# Swapping side chains on a nanobody against phosphoglycolate phosphatase

An aspartate sits on a surface loop of phosphoglycolate phosphatase from Gammaproteobacteria, and the nanobody examined here meets it with a lysine, a proline and a phenylalanine. All structures and changes in binding described below come from computer prediction, and none has been measured in the lab.

Target sequence: MSYDSIRALFQGRWPALILFDLDGTLVDSVPDLTFAVDAMLRRMGRAPAGEENVRKWVGNGATMLLRRALANENGESESTADPQVGDALLQQAVQLFNEEYSHYNGTHARLYDGVVETLQDWRTEGAQLAVVTNKPKGFADPLLELLGIHSYFAMIIGGDCLPERKPHPAPLLYVAEQLHLPVSQTLMVGDSRNDVLAALAAGMRVIARRGGYNYGEPIEASHPDFVFDHYGRSGFV

Starting nanobody: QLQLVESGGGLVQAGGSMRLSCAASRNSTGYPVGWHRQAPGKQRELVAKIFIDETNYADSVKGRFTISRDNTKNTVYLQMNSLKVEDTAVYYCAAFDWLDAEDYWGQGTQVTVSS

Predicted complex (target, then binder):
């Protein structure tokens, strides 16, 4: 009955395992990234970028975010720019950003609307849930605890848990193997081509949230099985 | 670019000890850093990892190997005790740049454990 677009992918049945990406899928990470970027900029003697700019810049990956932040003195707000920044300056920015992000991770990030309702509903339908993220496990676990959703997940796989990471299928296959659940009854939920490519290579169904962090490209170009705009029952009809 | 240089490998008798060092060209505090190894004819495997206060070990080395970090020297160490012939491998240091989903690898250092 509910979540018909998902049931259609599994011949009217419910998936046994549902894998989630974290940043851009379950969690709006832009507030945390903004504090870390602005702290980095301040330490480099530069004006803060602010959340509006960081949100526009994050769609093309973290290195591009830092390049745009360093070039911000020209008033650029468009995510399509590829500013030229010297290697030494970028390396300094990366170092400072990593230091600051270790302090800000989980402090201001928010769940997207409807996430808790959806996790509850999908467990009630009988699925086991897991997280597969390229974020290090040492950042993923405290973030999930602070947001109050860690207990929904049977397993959390960070980008440093295995030799391979998304878009490689290995972390997705690893979870299915560890939980003894079949690939053919597994759904991947993500927001980027990394998620879609990993799931397709694993032989899993995949759905994607529109509006995530996908390198400036529409997620439809990666051919997920279904694209949704928001969580909750109405998001999957 | 973060550059990593391993040192400390060589020949050691079974039951012996050895410490590997992984020197980074700049501060690596914000990166997960791991030691990997590849024995002849086998796939590369993660041996030990350190990130912030978290350490993890392969089951085959738990209780014998210890990973540690000295941030004042930008160096990560692998202390290997009670060495076995099965520990013979090329050992690689790697740092994970999780922001760009890229790895930085050292050149490797050979560890040979003789019986």
């Amino acid at each position: 009955m509910s979540y018909d677009s998902i049931r259609a992918l599994f011949q009217g049945r419910w998936p046994a395992l549902i894998l989630f990406d974290l940043d851009g899928t379950l969690v709006d990470s832009v507030p945390d990234l903004t504090f870390a970027v602005d702290a980095m900029l301040r330490r480099m003697g530069r004006a803060p970028a602010g959340e509006e700019n960081v949100r526009k810049w994050v769609g093309n990956g973290a290195t591009m975010l830092l390049r745009r932040a360093l070039a911000n003195e020209n008033g650029e707000s468009e995510s399509t720019a590829d500013p030229q920044v010297g290697d030494a300056l970028l390396q300094q920015a990366v170092q400072l950003f990593n230091e600051e992000y270790s302090h800000y991770n989980g402090t201001h990030a928010r769940l997207y609307d409807g996430v808790v309702e959806t996790l509850q509903d999908w467990r009630t339908e009988g699925a086991q849930l897991a997280v597969v993220t390229n974020k290090p496990k040492g950042f993923a676990d405290p973030l999930l605890e602070l947001l109050g959703i860690h207990s929904y997940f049977a397993m959390i796989i960070g980008g440093d848990c295995l030799p391979e990471r998304k878009p490689h299928p290995a972390p997705l296959l690893y979870v299915a193997e560890q939980l003894h659940l079949p690939v053919s009854q597994t759904l991947m939920v993500g927001d980027s081509r990394n998620d879609v490519l990993a799931a397709l290579a694993a032989g899993m169904r995949v759905i994607a949230r529109r509006g995530g962090y996908n390198y400036g490209e529409p997620i439809e170009a990666s051919h997920p099985d279904f694209v949704f705009d928001h969580y909750g029952r109405s998001g999957f009809v | 670019q973060l550059q990593l240089v391993e040192s400390g490998g060589g020949l050691v008798q079974a039951g012996g000890s050895m410490r590997l060092s992984c020197a980074a060209s700049r501060n690596s505090t914000g990166y997960p850093v791991g030691w990997h190894r590849q024995a002849p004819g086998k796939q590369r495997e993660l041996v030990a990892k350190i990130f912030i206060d978290e350490t993890n070990y392969a089951d085959s080395v738990k209780g014998r190997f210890t990973i540690s970090r000295d941030n004042t020297k930008n160096t990560v160490y692998l202390q290997m005790n009670s060495l076995k012939v099965e520990d013979t491998a090329v050992y690689y240091c790697a740092a994970f740049d999780w922001l760009d989903a890229e790895d930085y690898w050292g050149q490797g250092t050979q560890v040979t454990v003789s019986s």

The aspartate is the target's D160. It forms a salt bridge with the binder's K49, while the binder's P32 and F96 rest against it. Nearby, the binder's F51 and W98 cover a nonpolar patch around the target's P136 and F139, and parts of CDR1 and CDR3 reach the target helix that runs through Q95 and N98.

Residues are numbered sequentially along each chain, not by an antibody scheme. Each mutant is compared with the parent, meaning the best design up to that point.

## Y31E

Replacing the CDR1 tyrosine at position 31 with glutamate gives a predicted gain in binding. The tyrosine only grazes the target's V94 and N98, and the glutamate keeps just a light touch on N98. These contacts do not explain the gain, though a flexible, charged side chain may suit the spot better than a large ring with little to lie against. This mutant becomes the parent.

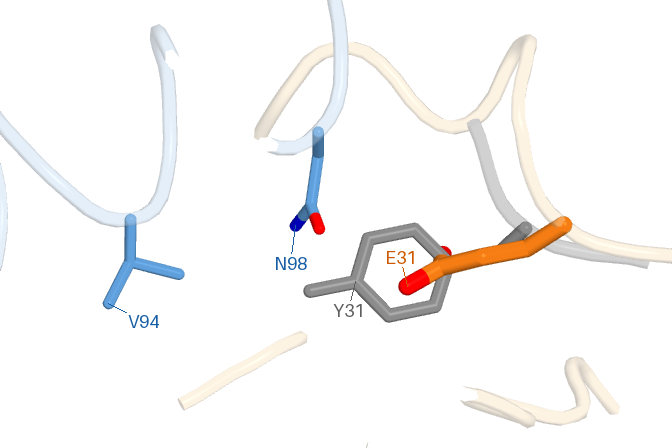
Y31E beside the target's V94 and N98, with the old side chain in gray, the new one in orange and target residues in blue. These views use one predicted model apiece and draw its polar contacts as dashes; the text goes by what most predictions agree on, which may be fewer bonds.

## P32A

With alanine in place of P32 in CDR1, predicted binding is sharply reduced. The proline lies against the target's P136 and D160, whereas the mutant cannot be placed reliably on the target. Proline offers a nonpolar ring and also restrains the backbone, so the swap may cost both packing and loop shape. The parent keeps P32.

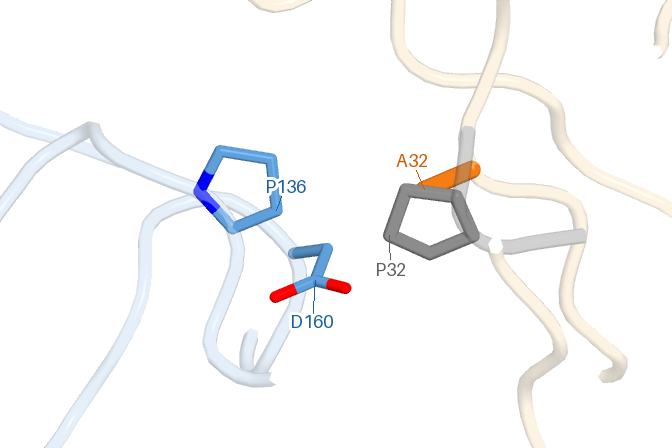
P32A with the target's P136 and D160.

## L99H

Swapping the CDR3 leucine at position 99 for histidine brings a predicted loss. Leucine nestles against the target's A62, F97 and Y101. Histidine still meets A62 and F97 and adds a hydrogen bond to the target's N98, but it gives up Y101. The new bond apparently does not make up for putting a polar ring on a largely hydrophobic surface, and leucine stays.

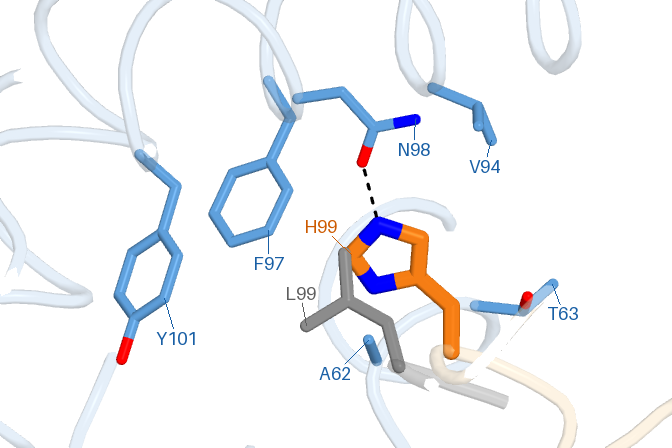
L99H among the target's A62, F97, N98 and Y101.

## K49Y

Tyrosine at position 49 of CDR2 causes a large predicted loss. The parent's lysine lies along the target's D160, pairs with its negative charge and donates a hydrogen bond to its backbone. Tyrosine is neutral and cannot form that salt bridge, which may be why the mutant has no dependable modelled position on the target. The swap is dropped.

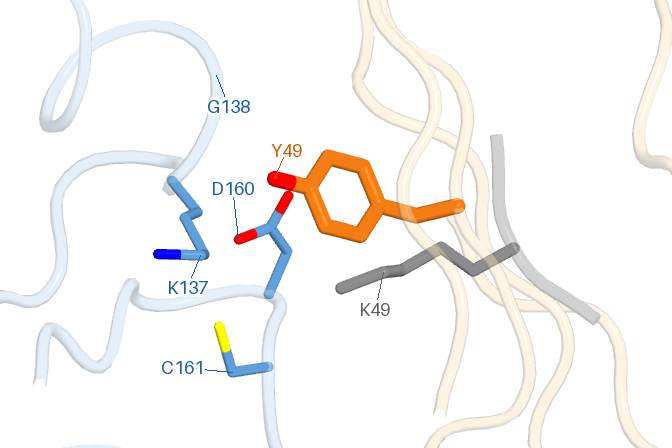
K49Y near the target's K137, G138, D160 and C161.

## F96R

Predicted binding is greatly reduced when F96 in CDR3 becomes arginine. The phenylalanine ring rests on the target's G159, D160 and R165, while the arginine mutant yields no trustworthy complex. Arginine might look like a partner for D160, but it would also bring a positive charge close to R165 and remove the aromatic ring. The parent is unchanged.

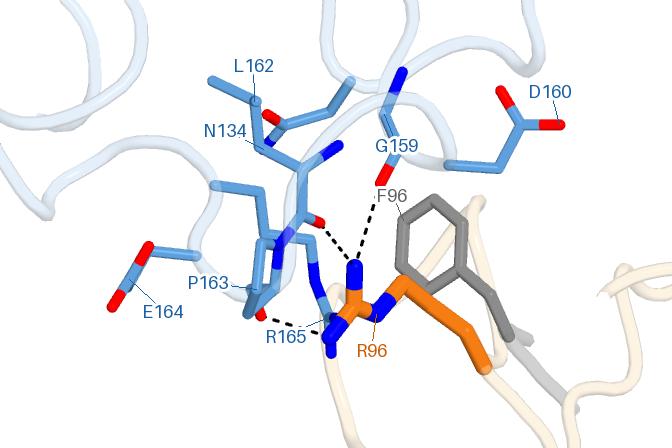
F96R beside the target loop that includes G159, D160 and R165.

## F96H

Histidine at the same position produces a large predicted loss. The mutant's placement is too uncertain to show whether any of the packing against the target's G159, D160 and R165 survives. Histidine is flat and aromatic, but smaller and more polar than phenylalanine, which suggests that a ring alone is not enough. F96 is retained.

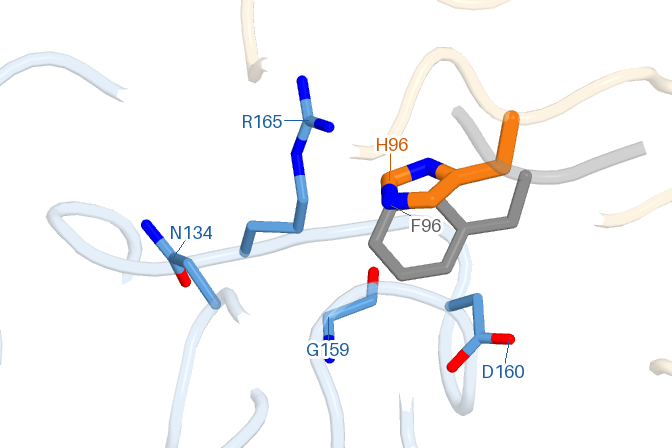
F96H with the target's N134, G159, D160 and R165.

## N27S

Changing N27 in CDR1 to serine leaves predicted binding essentially unchanged. In the parent, the asparagine only brushes the target's Q95 and E99, and the serine settles against E99. Both side chains are small and polar, and this part of the helix seems to have little preference between them. The swap is not carried forward.

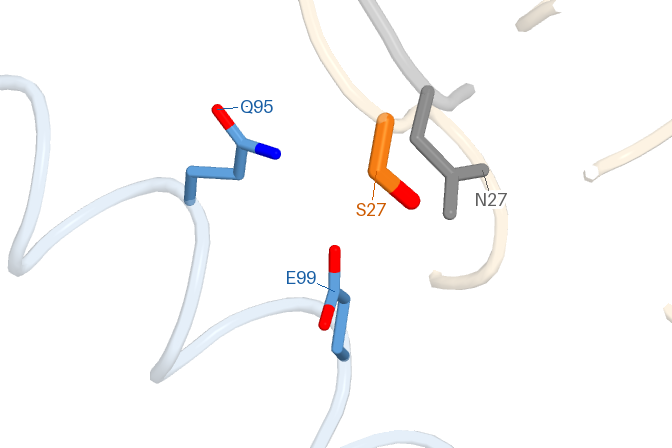
N27S next to the target's Q95 and E99.

## F96D

An aspartate in place of the binder's F96 strongly reduces predicted binding. The ring that covers the target's G159, D160 and R165 is gone, and no reliable binding arrangement emerges. Although aspartate could in principle pair with R165, it offers little nonpolar surface and would sit near the like charge of D160. The parent keeps its phenylalanine.

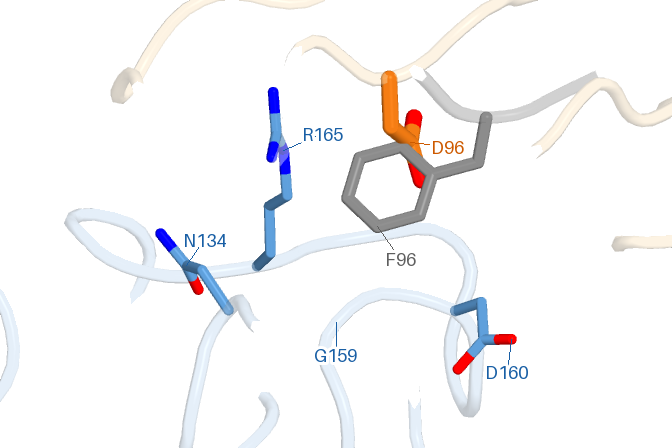
F96D near the target's N134, G159, D160 and R165.

## F96S

The mutant with serine at position 96 shows a large predicted loss and is set aside. Its position on the target is uncertain, but serine is probably too short to span the target's G159, D160 and R165 as phenylalanine does. Because serine is neutral, the result suggests that the losses with arginine and aspartate reflect the missing hydrophobic ring and are not simply a matter of charge.

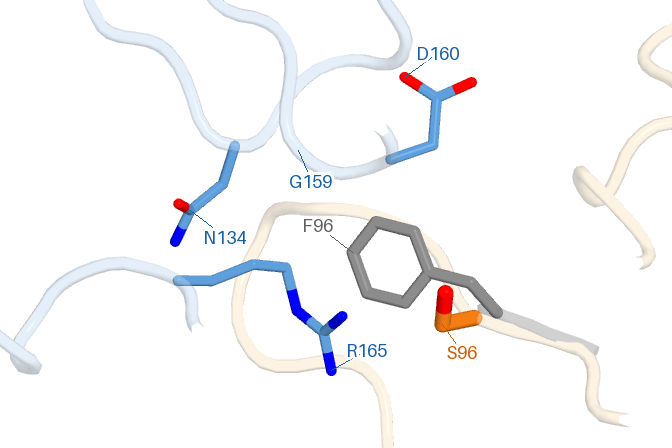
F96S laid onto the parent's pose, with the target's N134, G159, D160 and R165.

## D100S

Serine in place of D100 in CDR3 improves predicted binding. The aspartate forms hydrogen bonds with the target's T63 and with the backbone of A62 and T63. The serine instead bonds to T63 through its own backbone.

Other contacts appear elsewhere. The binder's R26 forms a hydrogen bond to the target's Q91, the backbone of its N27 bonds to the target's Q95, and its F96 reaches the target's P136. A smaller, neutral residue may let the whole nanobody seat itself better, so a swap is best judged across the full interface. This mutant, Y31E+D100S, is the new parent.

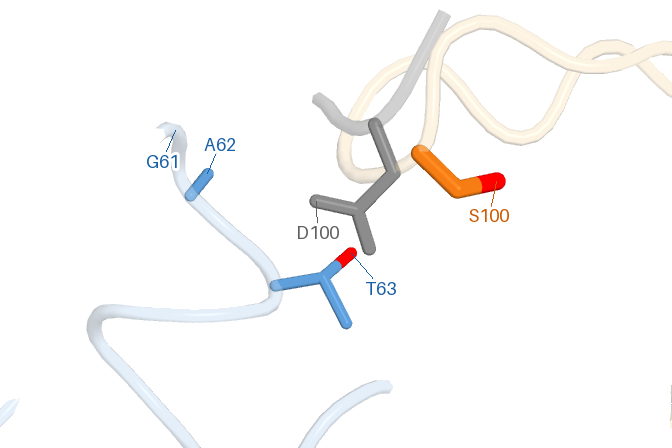
D100S beside the target's G61, A62 and T63.

## S28T

A predicted gain follows when S28 in CDR1 becomes threonine. Neither residue makes a lasting contact with the target, but in the mutant the binder's R26 leans on the target's V94. Threonine branches close to the backbone and may steady the loop in a shape that presents R26 to the helix. The parent is now S28T+Y31E+D100S.

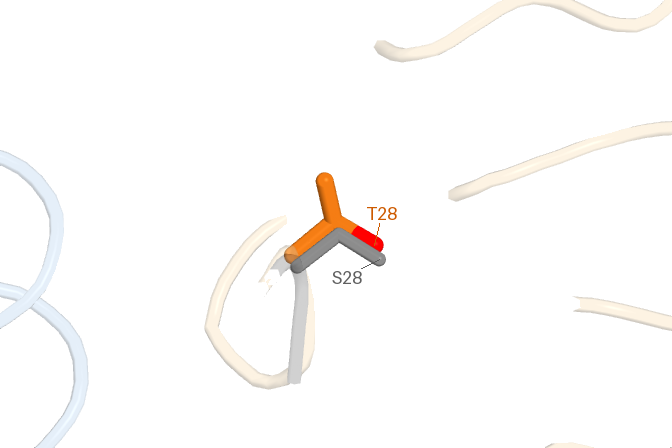
S28T, with no target residue close enough to be drawn.

## I52L

Exchanging I52 in CDR2 for leucine improves predicted binding. Isoleucine sits against the target's F139, whereas leucine only skims F139 and S102, so the contacts do not account for the result. The two side chains have the same size and differ in where they branch, which could affect how comfortably the loop sits. The swap is kept, making the parent S28T+Y31E+I52L+D100S.

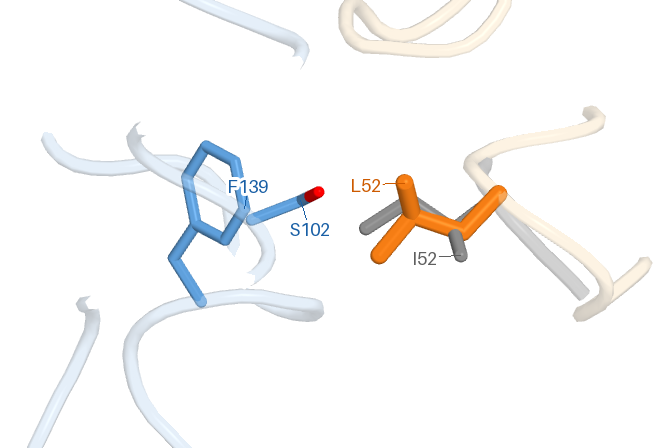
I52L with the target's S102 and F139.

## E31S

Shortening the binder's E31 to serine reduces predicted binding. In the current parent the glutamate forms a hydrogen bond with the target's N98, which serine hardly reaches. The mutant gains a bond from the backbone of its L99 to the target's T63, but its R26, K49 and W98 lose their packing against the target's V94, D160 and F97, respectively.

Taken with the earlier tyrosine, this suggests that position 31 suits a flexible polar side chain long enough to bond with N98. Glutamate remains.

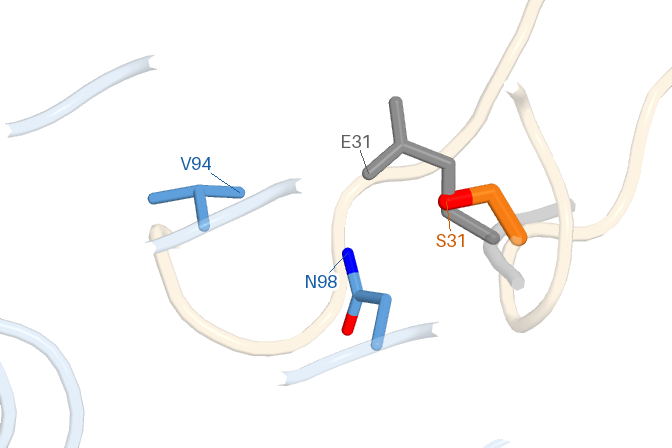
E31S next to the target's V94 and N98.

## K49H

Histidine in place of the binder's K49 leads to a large predicted loss. It makes a hydrogen bond to the target's D160, but lacks the lysine's salt bridge, packing and bond to the D160 backbone. Farther away, the backbone of the binder's N27 lets go of the target's Q95. A shorter, mostly neutral side chain appears to be a poor substitute for a full positive charge, so lysine stays.

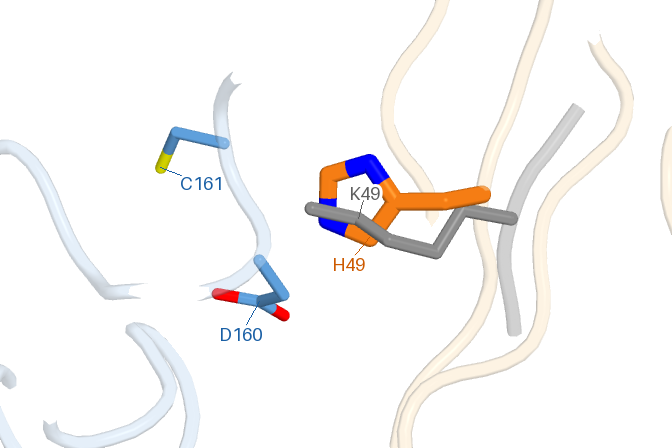
K49H beside the target's D160 and C161.

## K49W

With tryptophan at position 49, predicted binding is severely reduced. No convincing complex is modelled once the lysine's hold on the target's D160 is removed. Tyrosine, histidine and tryptophan can all donate a hydrogen bond, so their shared outcome points to lysine's charge and slender reach as the likely requirements. The parent stands.

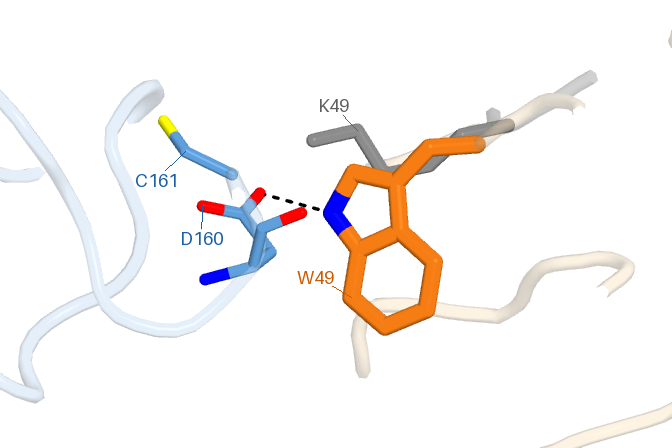
K49W with the target's D160 and C161.

## F96M

Swapping the binder's F96 for methionine results in a large predicted loss. Methionine keeps the packing against the target's G159, D160 and R165 and extends it to P136. The backbone of the binder's A101 also gains a hydrogen bond to the target's R165, while the binder's W98 loses its packing with the target's F97.

These changes do not readily explain so large a loss. Across all the swaps at position 96, the simplest inference is that the site prefers a side chain that is both flat and hydrophobic. Phenylalanine is kept.

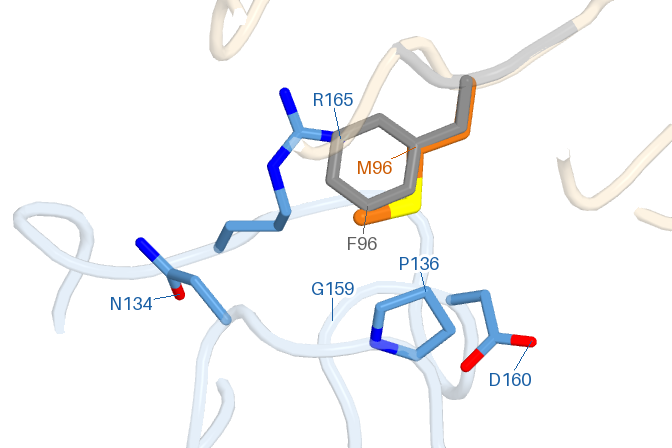
F96M among the target's N134, P136, G159, D160 and R165.

## S100G

Glycine in place of the binder's S100 greatly reduces predicted binding. Little changes locally, since serine in this parent and glycine in the mutant both make only glancing contact with the target's T63. In CDR1, however, R26 loses its hydrogen bond to the target's Q91 and its packing against V94, and the binder's N27 loses its backbone bond to the target's Q95.

Those same hydrogen bonds appear when serine replaces aspartate. Serine may therefore support a seating of the nanobody that neither the charged aspartate nor the very flexible glycine favors. The swap is not kept.

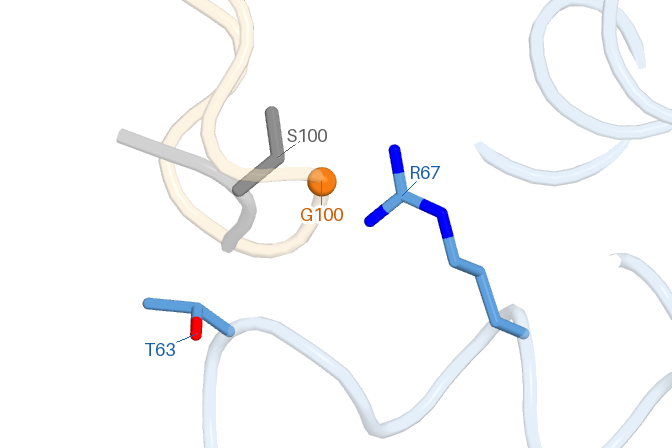
S100G near the target's T63 and R67.

## S28T+Y31E+I52L+D100S

The best design of the series carries S28T+Y31E+I52L+D100S. It shows a large predicted gain over the starting nanobody, and its interface is modelled with confidence.

Final nanobody: QLQLVESGGGLVQAGGSMRLSCAASRNTTGEPVGWHRQAPGKQRELVAKIFLDETNYADSVKGRFTISRDNTKNTVYLQMNSLKVEDTAVYYCAAFDWLSAEDYWGQGTQVTVSS

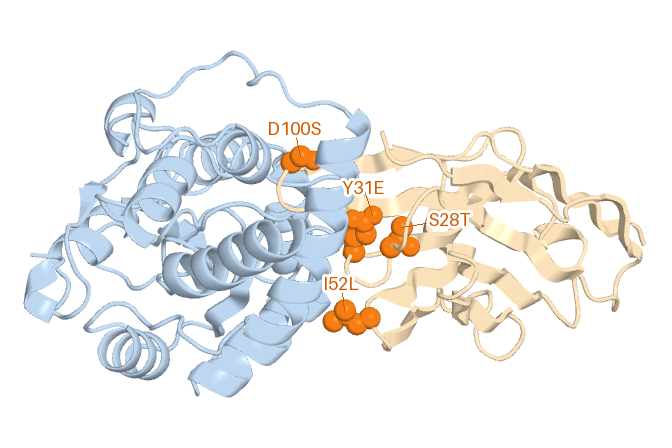
The whole final complex, with the target in pale blue, the binder in pale orange and the side chains that differ from the start as orange spheres.

## What this target wants from a binder

The predictions favor a binder that surrounds the target's D160 with lysine at position 49 for the salt bridge, phenylalanine at 96 for flat hydrophobic packing, and proline at 32. In the final model, the binder's F51 and W98 also cover the target's P136 and F139, and its D103 pairs with the target's R165, although no swap tests those binder positions.

Along the target helix, the predictions prefer leucine at binder position 99, against the target's F97, and glutamate at 31, within bonding reach of the target's N98. The binder's R26 and N27 engage Q91, V94 and Q95 on that helix, with serine at 27 faring about as well in the parent where it is tested. Threonine at binder position 28, leucine at 52 and serine at 100 are also favored, perhaps for the way they shape the loops, since they make little or no side-chain contact with the target.

The choices to avoid in the binder, by these predictions, are aromatic rings at 49, charged, polar or flexible replacements at 96, alanine at 32 and glycine at 100. Histidine at 99 and serine at 31 carry smaller predicted losses.